Nanobody side chains at a helical site on a tail assembly chaperone

A surface that mixes charge with exposed hydrocarbon poses a chemical problem: a binder must cover the nonpolar parts without stripping water from charged groups that it cannot pair. The tail assembly chaperone from Microbacteriaceae offers such a site, mostly helical, with glutamates and lysines among aromatic and aliphatic residues. The binder here is a nanobody. All structures and effects on binding are computed, and none has been tested by experiment.

Target sequence, possibly one domain of the protein: MSETPTAVQALQIKAKSRPALVVEYDGTEYTLPGRVPPEIMTIQAQNKKPKNPAKDVQEQWQRDLGVATMDKFLELVVPEDLRAAVDLEDLETVFEHWAEHVGLGESKDSKN

Starting nanobody: QVQLQESGGGLVQPGGSLRLSCAASGTVSLSRTVGWYRQAPGKERELVASIIVGIYIFYAESVEGRFTISRDNVKNTLYLQMNSLKPEDTAMYYCRDLRTDSWGQGTQVTVSS

Residues are numbered sequentially along each chain, without an antibody numbering scheme. Every swap is in the nanobody, and each mutant is built on and compared with the best design so far, initially the starting sequence.

The first mutant is R32N+Y56M. In CDR1, R32 lies against the target's E92, T93 and E96, forming a salt bridge with E96. In CDR2, Y56 touches the target's Q44 and L65 and hydrogen-bonds to T69. The mutant is predicted to bind worse. N32 has no stable partner, and the nanobody sits differently, with M56 against the target's Y25, V86 and V94. Removing both a charge pair and an aromatic contact probably undermines the original placement.

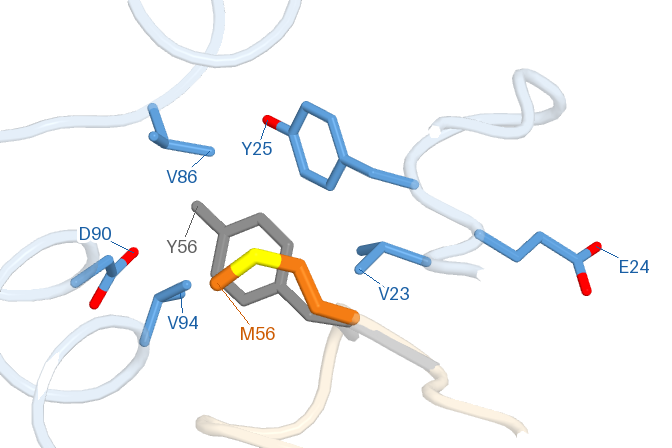
Y56M near the target's Y25, V86 and V94, with the earlier binder overlaid on the new pose, the old side chain in gray, the new in orange and target residues in blue. The close-ups each come from a single predicted structure, whose polar contacts are dashed; the description keeps to bonds found in a majority of the models.

I52Q+R96H changes a CDR2 isoleucine resting on the target's Q62 and a CDR3 arginine paired with the target's E59. The calculation strongly disfavors it and finds no reliable binding arrangement. Glutamine makes a nonpolar contact polar, while a mostly neutral histidine replaces arginine's charge poorly; either could be responsible.

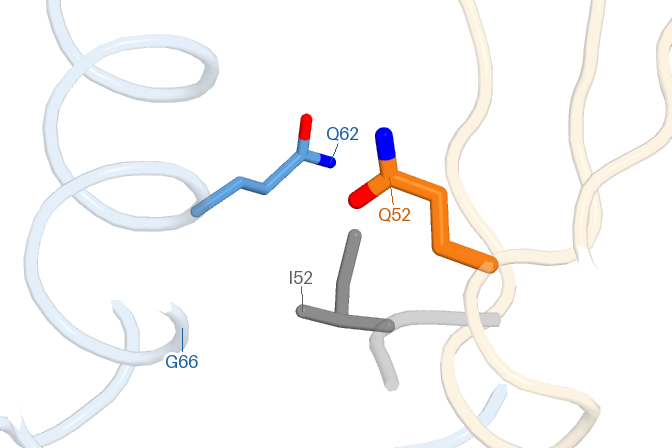
I52Q with the target's Q62 and G66.

S29R replaces a CDR1 serine that makes no lasting contact. Predicted binding is reduced. The arginine only grazes the target's E100, and the nanobody shifts. Its G54 gains a backbone hydrogen bond to the target's G105 and its Y56 reaches I43, but V53 leaves the target's M70 and I55 leaves F95. The lost nonpolar packing may outweigh the gains.

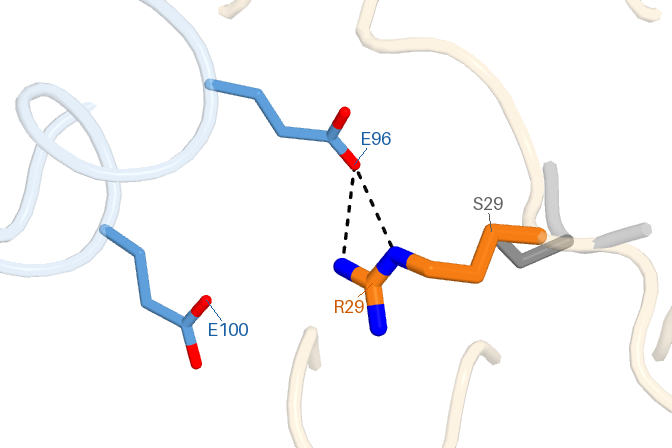
S29R near the target's E96 and E100, with the earlier binder overlaid on the new pose.

In S31G+V53I, the CDR1 serine just brushes the target's E92, while the CDR2 valine sits against the target's G66, T69, M70 and F95. This mutant is expected to be a stronger binder and becomes the best design so far. G31 has no steady partner, and I53 keeps G66, T69 and F95, though not M70. Elsewhere, the nanobody's L47, I52 and L98 gain contact with the target's Q58, W61 and E59, respectively. A larger side chain or a more flexible CDR1 may let the whole face settle better, but the two effects cannot be separated.

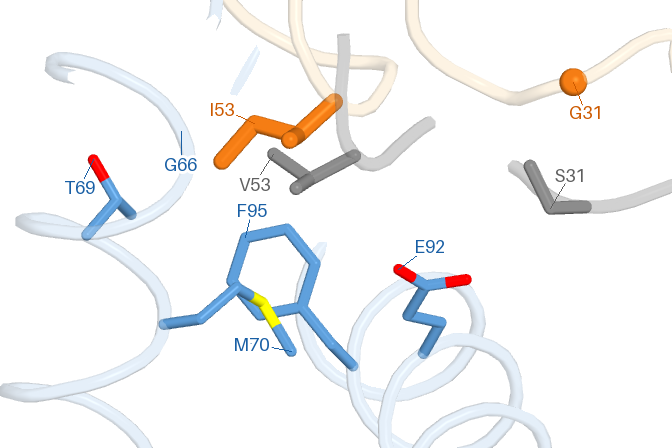
V53I and S31G with the target's G66, T69, M70, E92 and F95.

I55T+Y56R+L98I alters the isoleucine covering the target's F95 and L104, the tyrosine at Q44, L65 and T69, and a CDR3 leucine lying along the target's E59, Q62 and R63. It is predicted to bind much worse, and no trustworthy complex emerges. Placing a hydroxyl and a charge against largely nonpolar surface is plausibly costly, although the altered branching at position 98 may also matter.

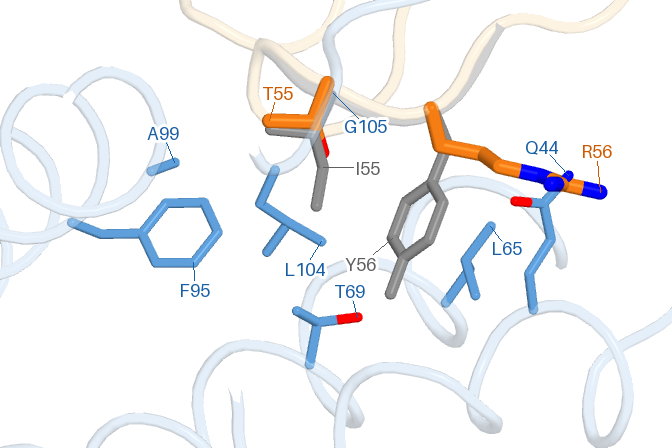
Y56R and I55T overlaid on the earlier pose, near the target's Q44, L65, T69, F95 and L104.

S50G+R99H removes a CDR2 serine in slight contact with the target's Q62 and a CDR3 arginine that now pairs with the target's E89. The pair is expected to reduce affinity sharply, and the model cannot place the nanobody with confidence. Glycine might loosen the start of CDR2, or histidine might fit badly; these modest contacts do not explain so large an effect.

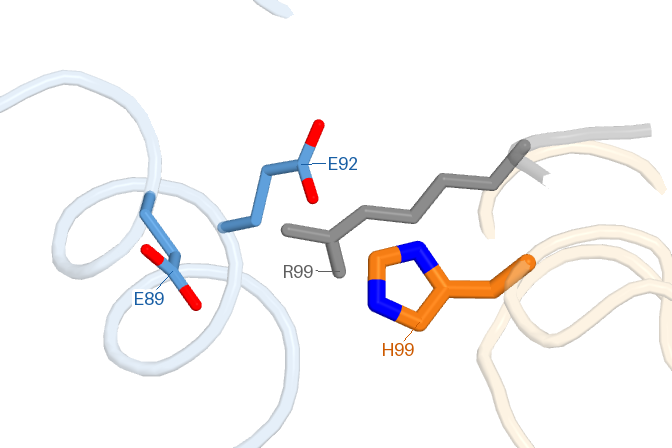
R99H with the target's E89 and E92.

R32L+Y56F+F58N changes the arginine now bridging the target's E92 and E96, the tyrosine bonded to T69, and a CDR2 phenylalanine touching the target's Q44, K49, W61 and L65. Predicted binding is essentially unchanged, and the swaps are not kept. In a shifted pose, L32 meets the target's F95 and E96, F56 meets I43, Q44 and L65, and N58 touches W61 and hydrogen-bonds to K49. The nanobody's S50 and Y59 backbone gain hydrogen bonds to Q62 and K49, respectively, while its Y37 loses one to the target's E59 and its L98 leaves Q62. Gains and losses seem to cancel.

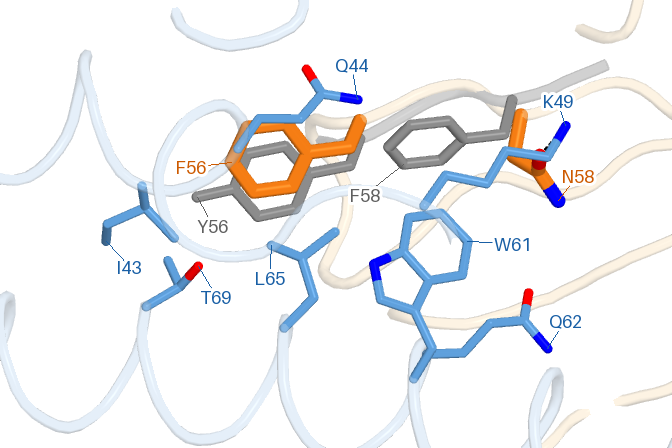
Y56F and F58N with the target's I43, Q44, K49, W61, L65 and T69.

R32N+I51D+R96H replaces the arginine at the target's E92 and E96, a CDR2 isoleucine with no regular contact, and the arginine that pairs with the target's E59 close to the like-charged R63. The calculation disfavors this mutant. N32 hydrogen-bonds to the target's E92 and D51 forms a salt bridge with K108, but H96 has no stable partner. The nanobody's Y37 also loses its bond to E59, and L98 leaves Q62. The new interactions apparently fail to repay those given up.

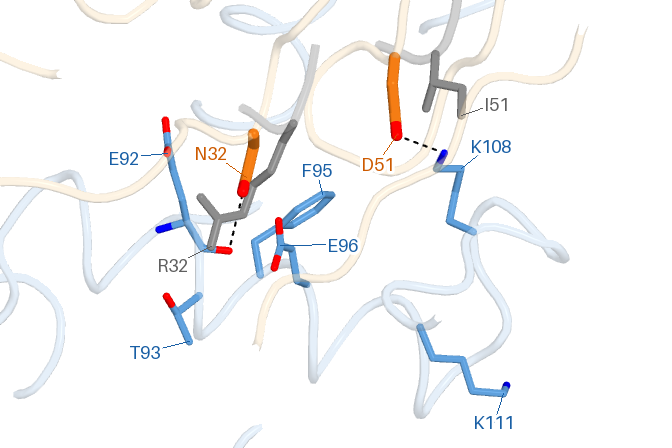
R32N and I51D with the target's E92, E96 and K108.

R32Y+I57D again changes the arginine between the target's E92 and E96, along with a CDR2 isoleucine that has no lasting hold on the target. A far weaker binder is expected, with no dependable placement. Tyrosine may be too bulky here, or aspartate may disturb the contact residues flanking it.

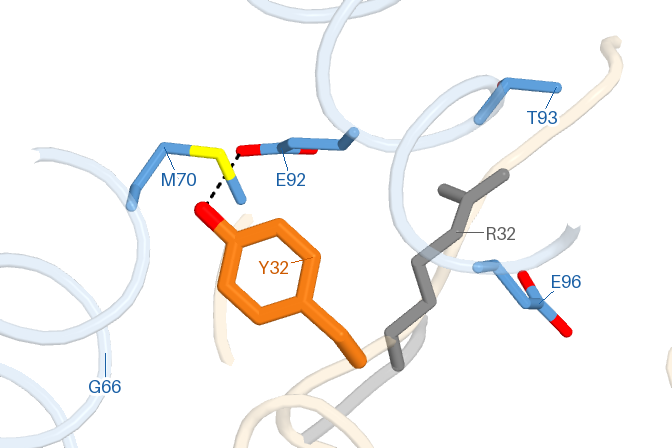
R32Y with the target's E92, T93 and E96.

I55L exchanges the isoleucine on the target's F95 and L104 for its isomer. The mutant is predicted to bind about as well and is not carried forward. Leucine covers the same residues, suggesting that nonpolar bulk matters more than branching. The pose shifts: the nanobody's S50 and F58 engage the target's Q62 and I53 reaches M70, while L47 leaves the target's Q58 and I52 leaves W61 and L65.

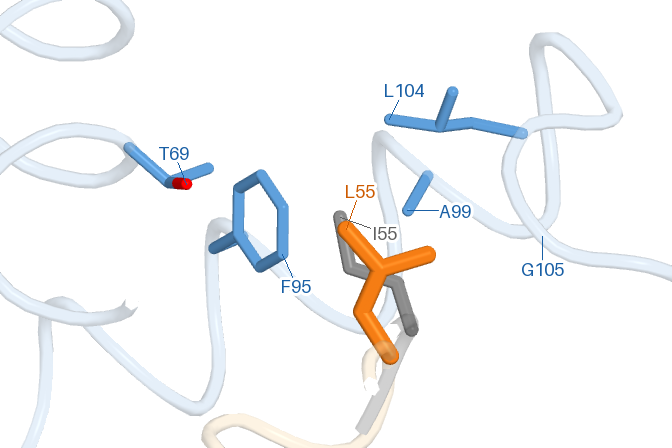
I55L with the target's F95, A99 and L104.

R32K+F58R shortens the basic residue at the target's E92 and E96 and replaces the ring against Q44, K49, W61 and L65. Predicted binding is greatly reduced, and no credible arrangement is found. Arginine at position 58 would bring positive charge toward the target's K49, a likely source of repulsion, though this mutant alone cannot assign the cause.

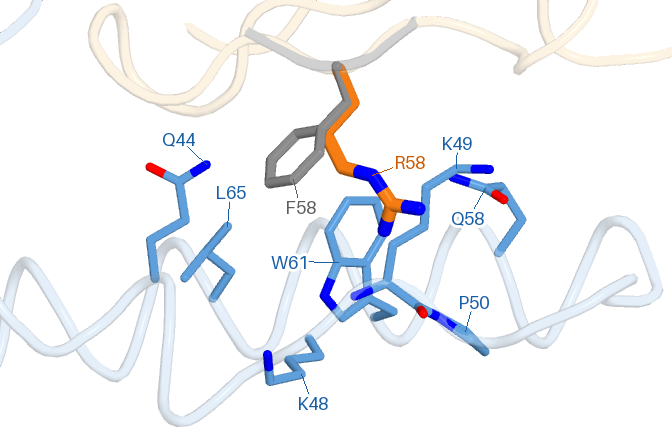
F58R overlaid on the earlier pose, near the target's Q44, K49, W61 and L65.

T33N+F58L changes that same ring and a CDR1 threonine at the fringe of the target's Q62. It is strongly disfavored by the calculation. N33 has no steady contact, and L58 retains only the target's W61. As the nanobody shifts, S50 gains a hydrogen bond to Q62 and R96 moves away from the target's R63, but Y37 loses its bond to E59 and I52 leaves W61. Leucine may serve poorly because it offers neither a broad ring nor a polar group, although T33N could share the blame.

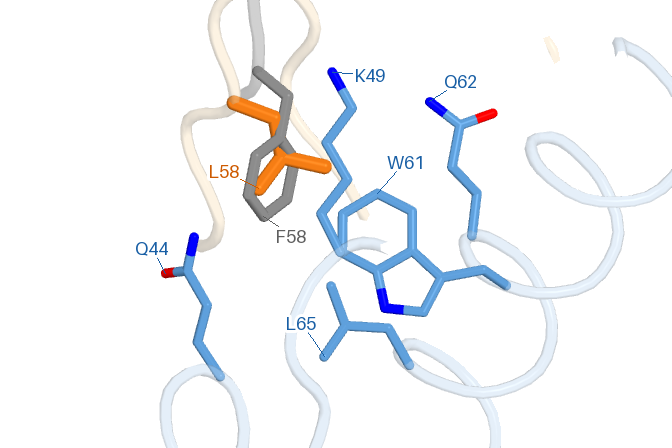
F58L with the target's Q44, K49, W61 and L65.

R99Q neutralizes the CDR3 arginine paired with the target's E89. The swap is expected to enhance affinity, giving a new best design so far. Q99 only skims the target's E92, so the contacts do not explain the gain. The salt bridge is evidently dispensable in the model, which suggests that its loss alone did not cause the decline with S50G+R99H.

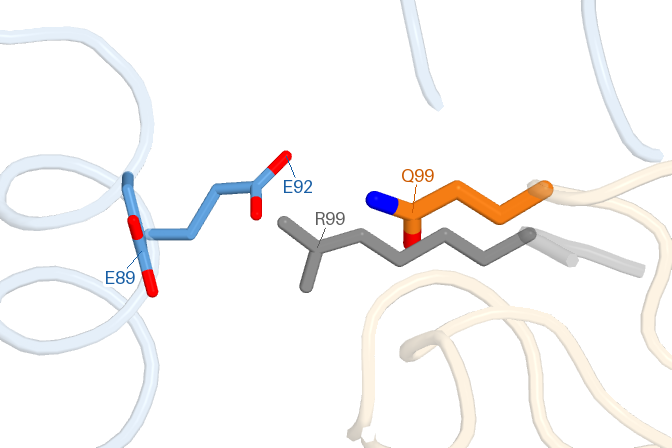
R99Q with the target's E89 and E92.

R32K is then tested alone, in a design where the arginine bridges the target's E92 and E96 and hydrogen-bonds to T93. Predicted binding stays about level, so arginine is retained. Lysine keeps only the salt bridge to E96, which appears sufficient. This points toward F58R as the likelier problem in R32K+F58R.

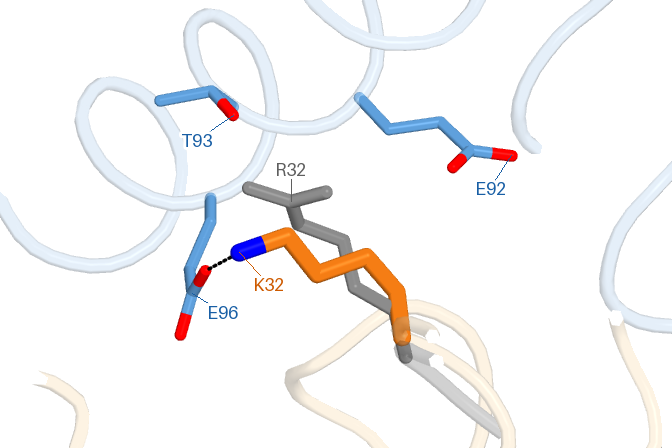
R32K with the target's E92, T93 and E96.

R32K+F58N+T100S changes that same arginine, the phenylalanine at the target's Q44, K49, W61 and L65, and a CDR3 threonine without a stable partner. The calculation favors the combination, which becomes the best design so far. K32 pairs with the target's E96, and S100 remains unengaged. N58 touches the target's W61 and hydrogen-bonds to K49, while the nanobody's Y59 backbone also bonds to K49 and its S50 to Q62. These bonds also appeared in the earlier mutant containing F58N. Since R32K alone was neutral, asparagine is a plausible contributor, but it is not isolated from T100S.

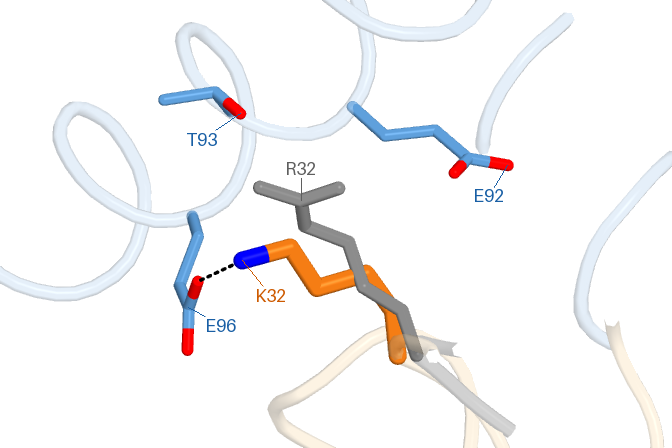
R32K, from R32K+F58N+T100S, with the target's E92, T93 and E96.

N58Y puts a ring in place of the asparagine at the target's K49 and W61. Predicted binding is much the same, and asparagine stays. Tyrosine hydrogen-bonds to the target's Q44 and lies against K49, W61 and L65, but the bonds from the nanobody's S50 and Y59 disappear. Aromatic coverage and the polar network appear to be comparable solutions.

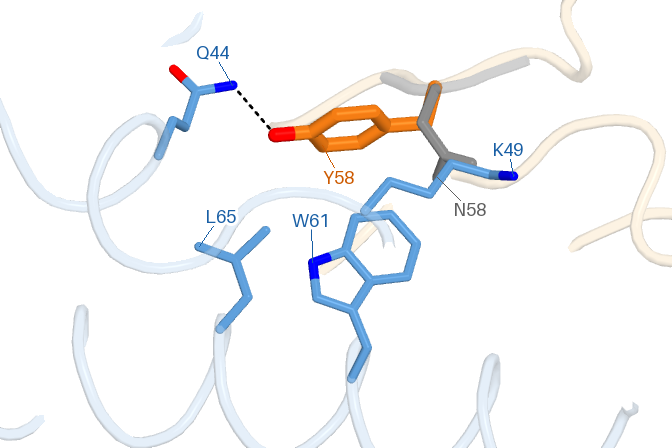
N58Y with the target's Q44, K49, W61 and L65.

The best design overall therefore carries S31G+R32K+V53I+F58N+R99Q+T100S. It is predicted to bind far better than the starting nanobody, and its interface is modeled with confidence.

Final sequence: QVQLQESGGGLVQPGGSLRLSCAASGTVSLGKTVGWYRQAPGKERELVASIIIGIYINYAESVEGRFTISRDNVKNTLYLQMNSLKPEDTAMYYCRDLQSDSWGQGTQVTVSS

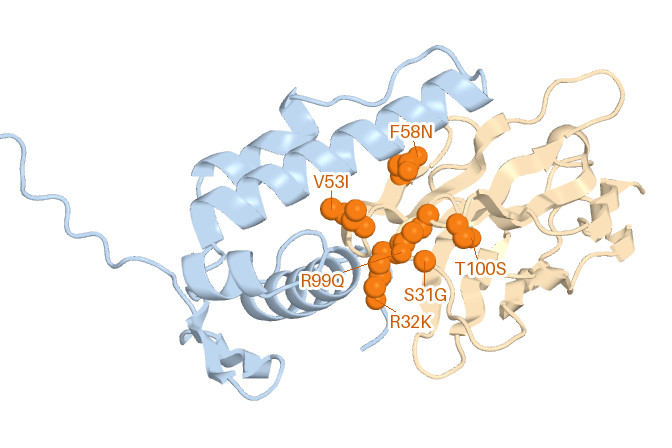
The final complex, with the target in pale blue, the nanobody in pale orange and side chains that differ from the start as orange spheres.

The predictions favor a nonpolar CDR2 center bordered by well-placed polar groups. Nanobody positions 52, 53 and 55 suit aliphatic side chains, covering the target's W61, L65, T69, F95 and L104, and position 56 suits an aromatic ring near Q44 and L65. Position 58 accommodates asparagine bonded to the target's K49, or tyrosine. Around this center, the favored design places lysine at position 32 against the target's E96, where arginine does about as well. It also uses R96 and the framework residue Y37 to hold the target's E59, with S50 and L98 at Q62. Position 99 does better with glutamine than arginine.

The calculations argue against arginine at position 29. Less certainly, because these swaps came in combinations, they discourage polar or charged replacements at positions 52, 55 and 56, arginine or leucine at 58, asparagine or tyrosine at 32, and histidine at 96. On this target, an added charge appears worthwhile only if it finds a partner and leaves the nonpolar packing intact.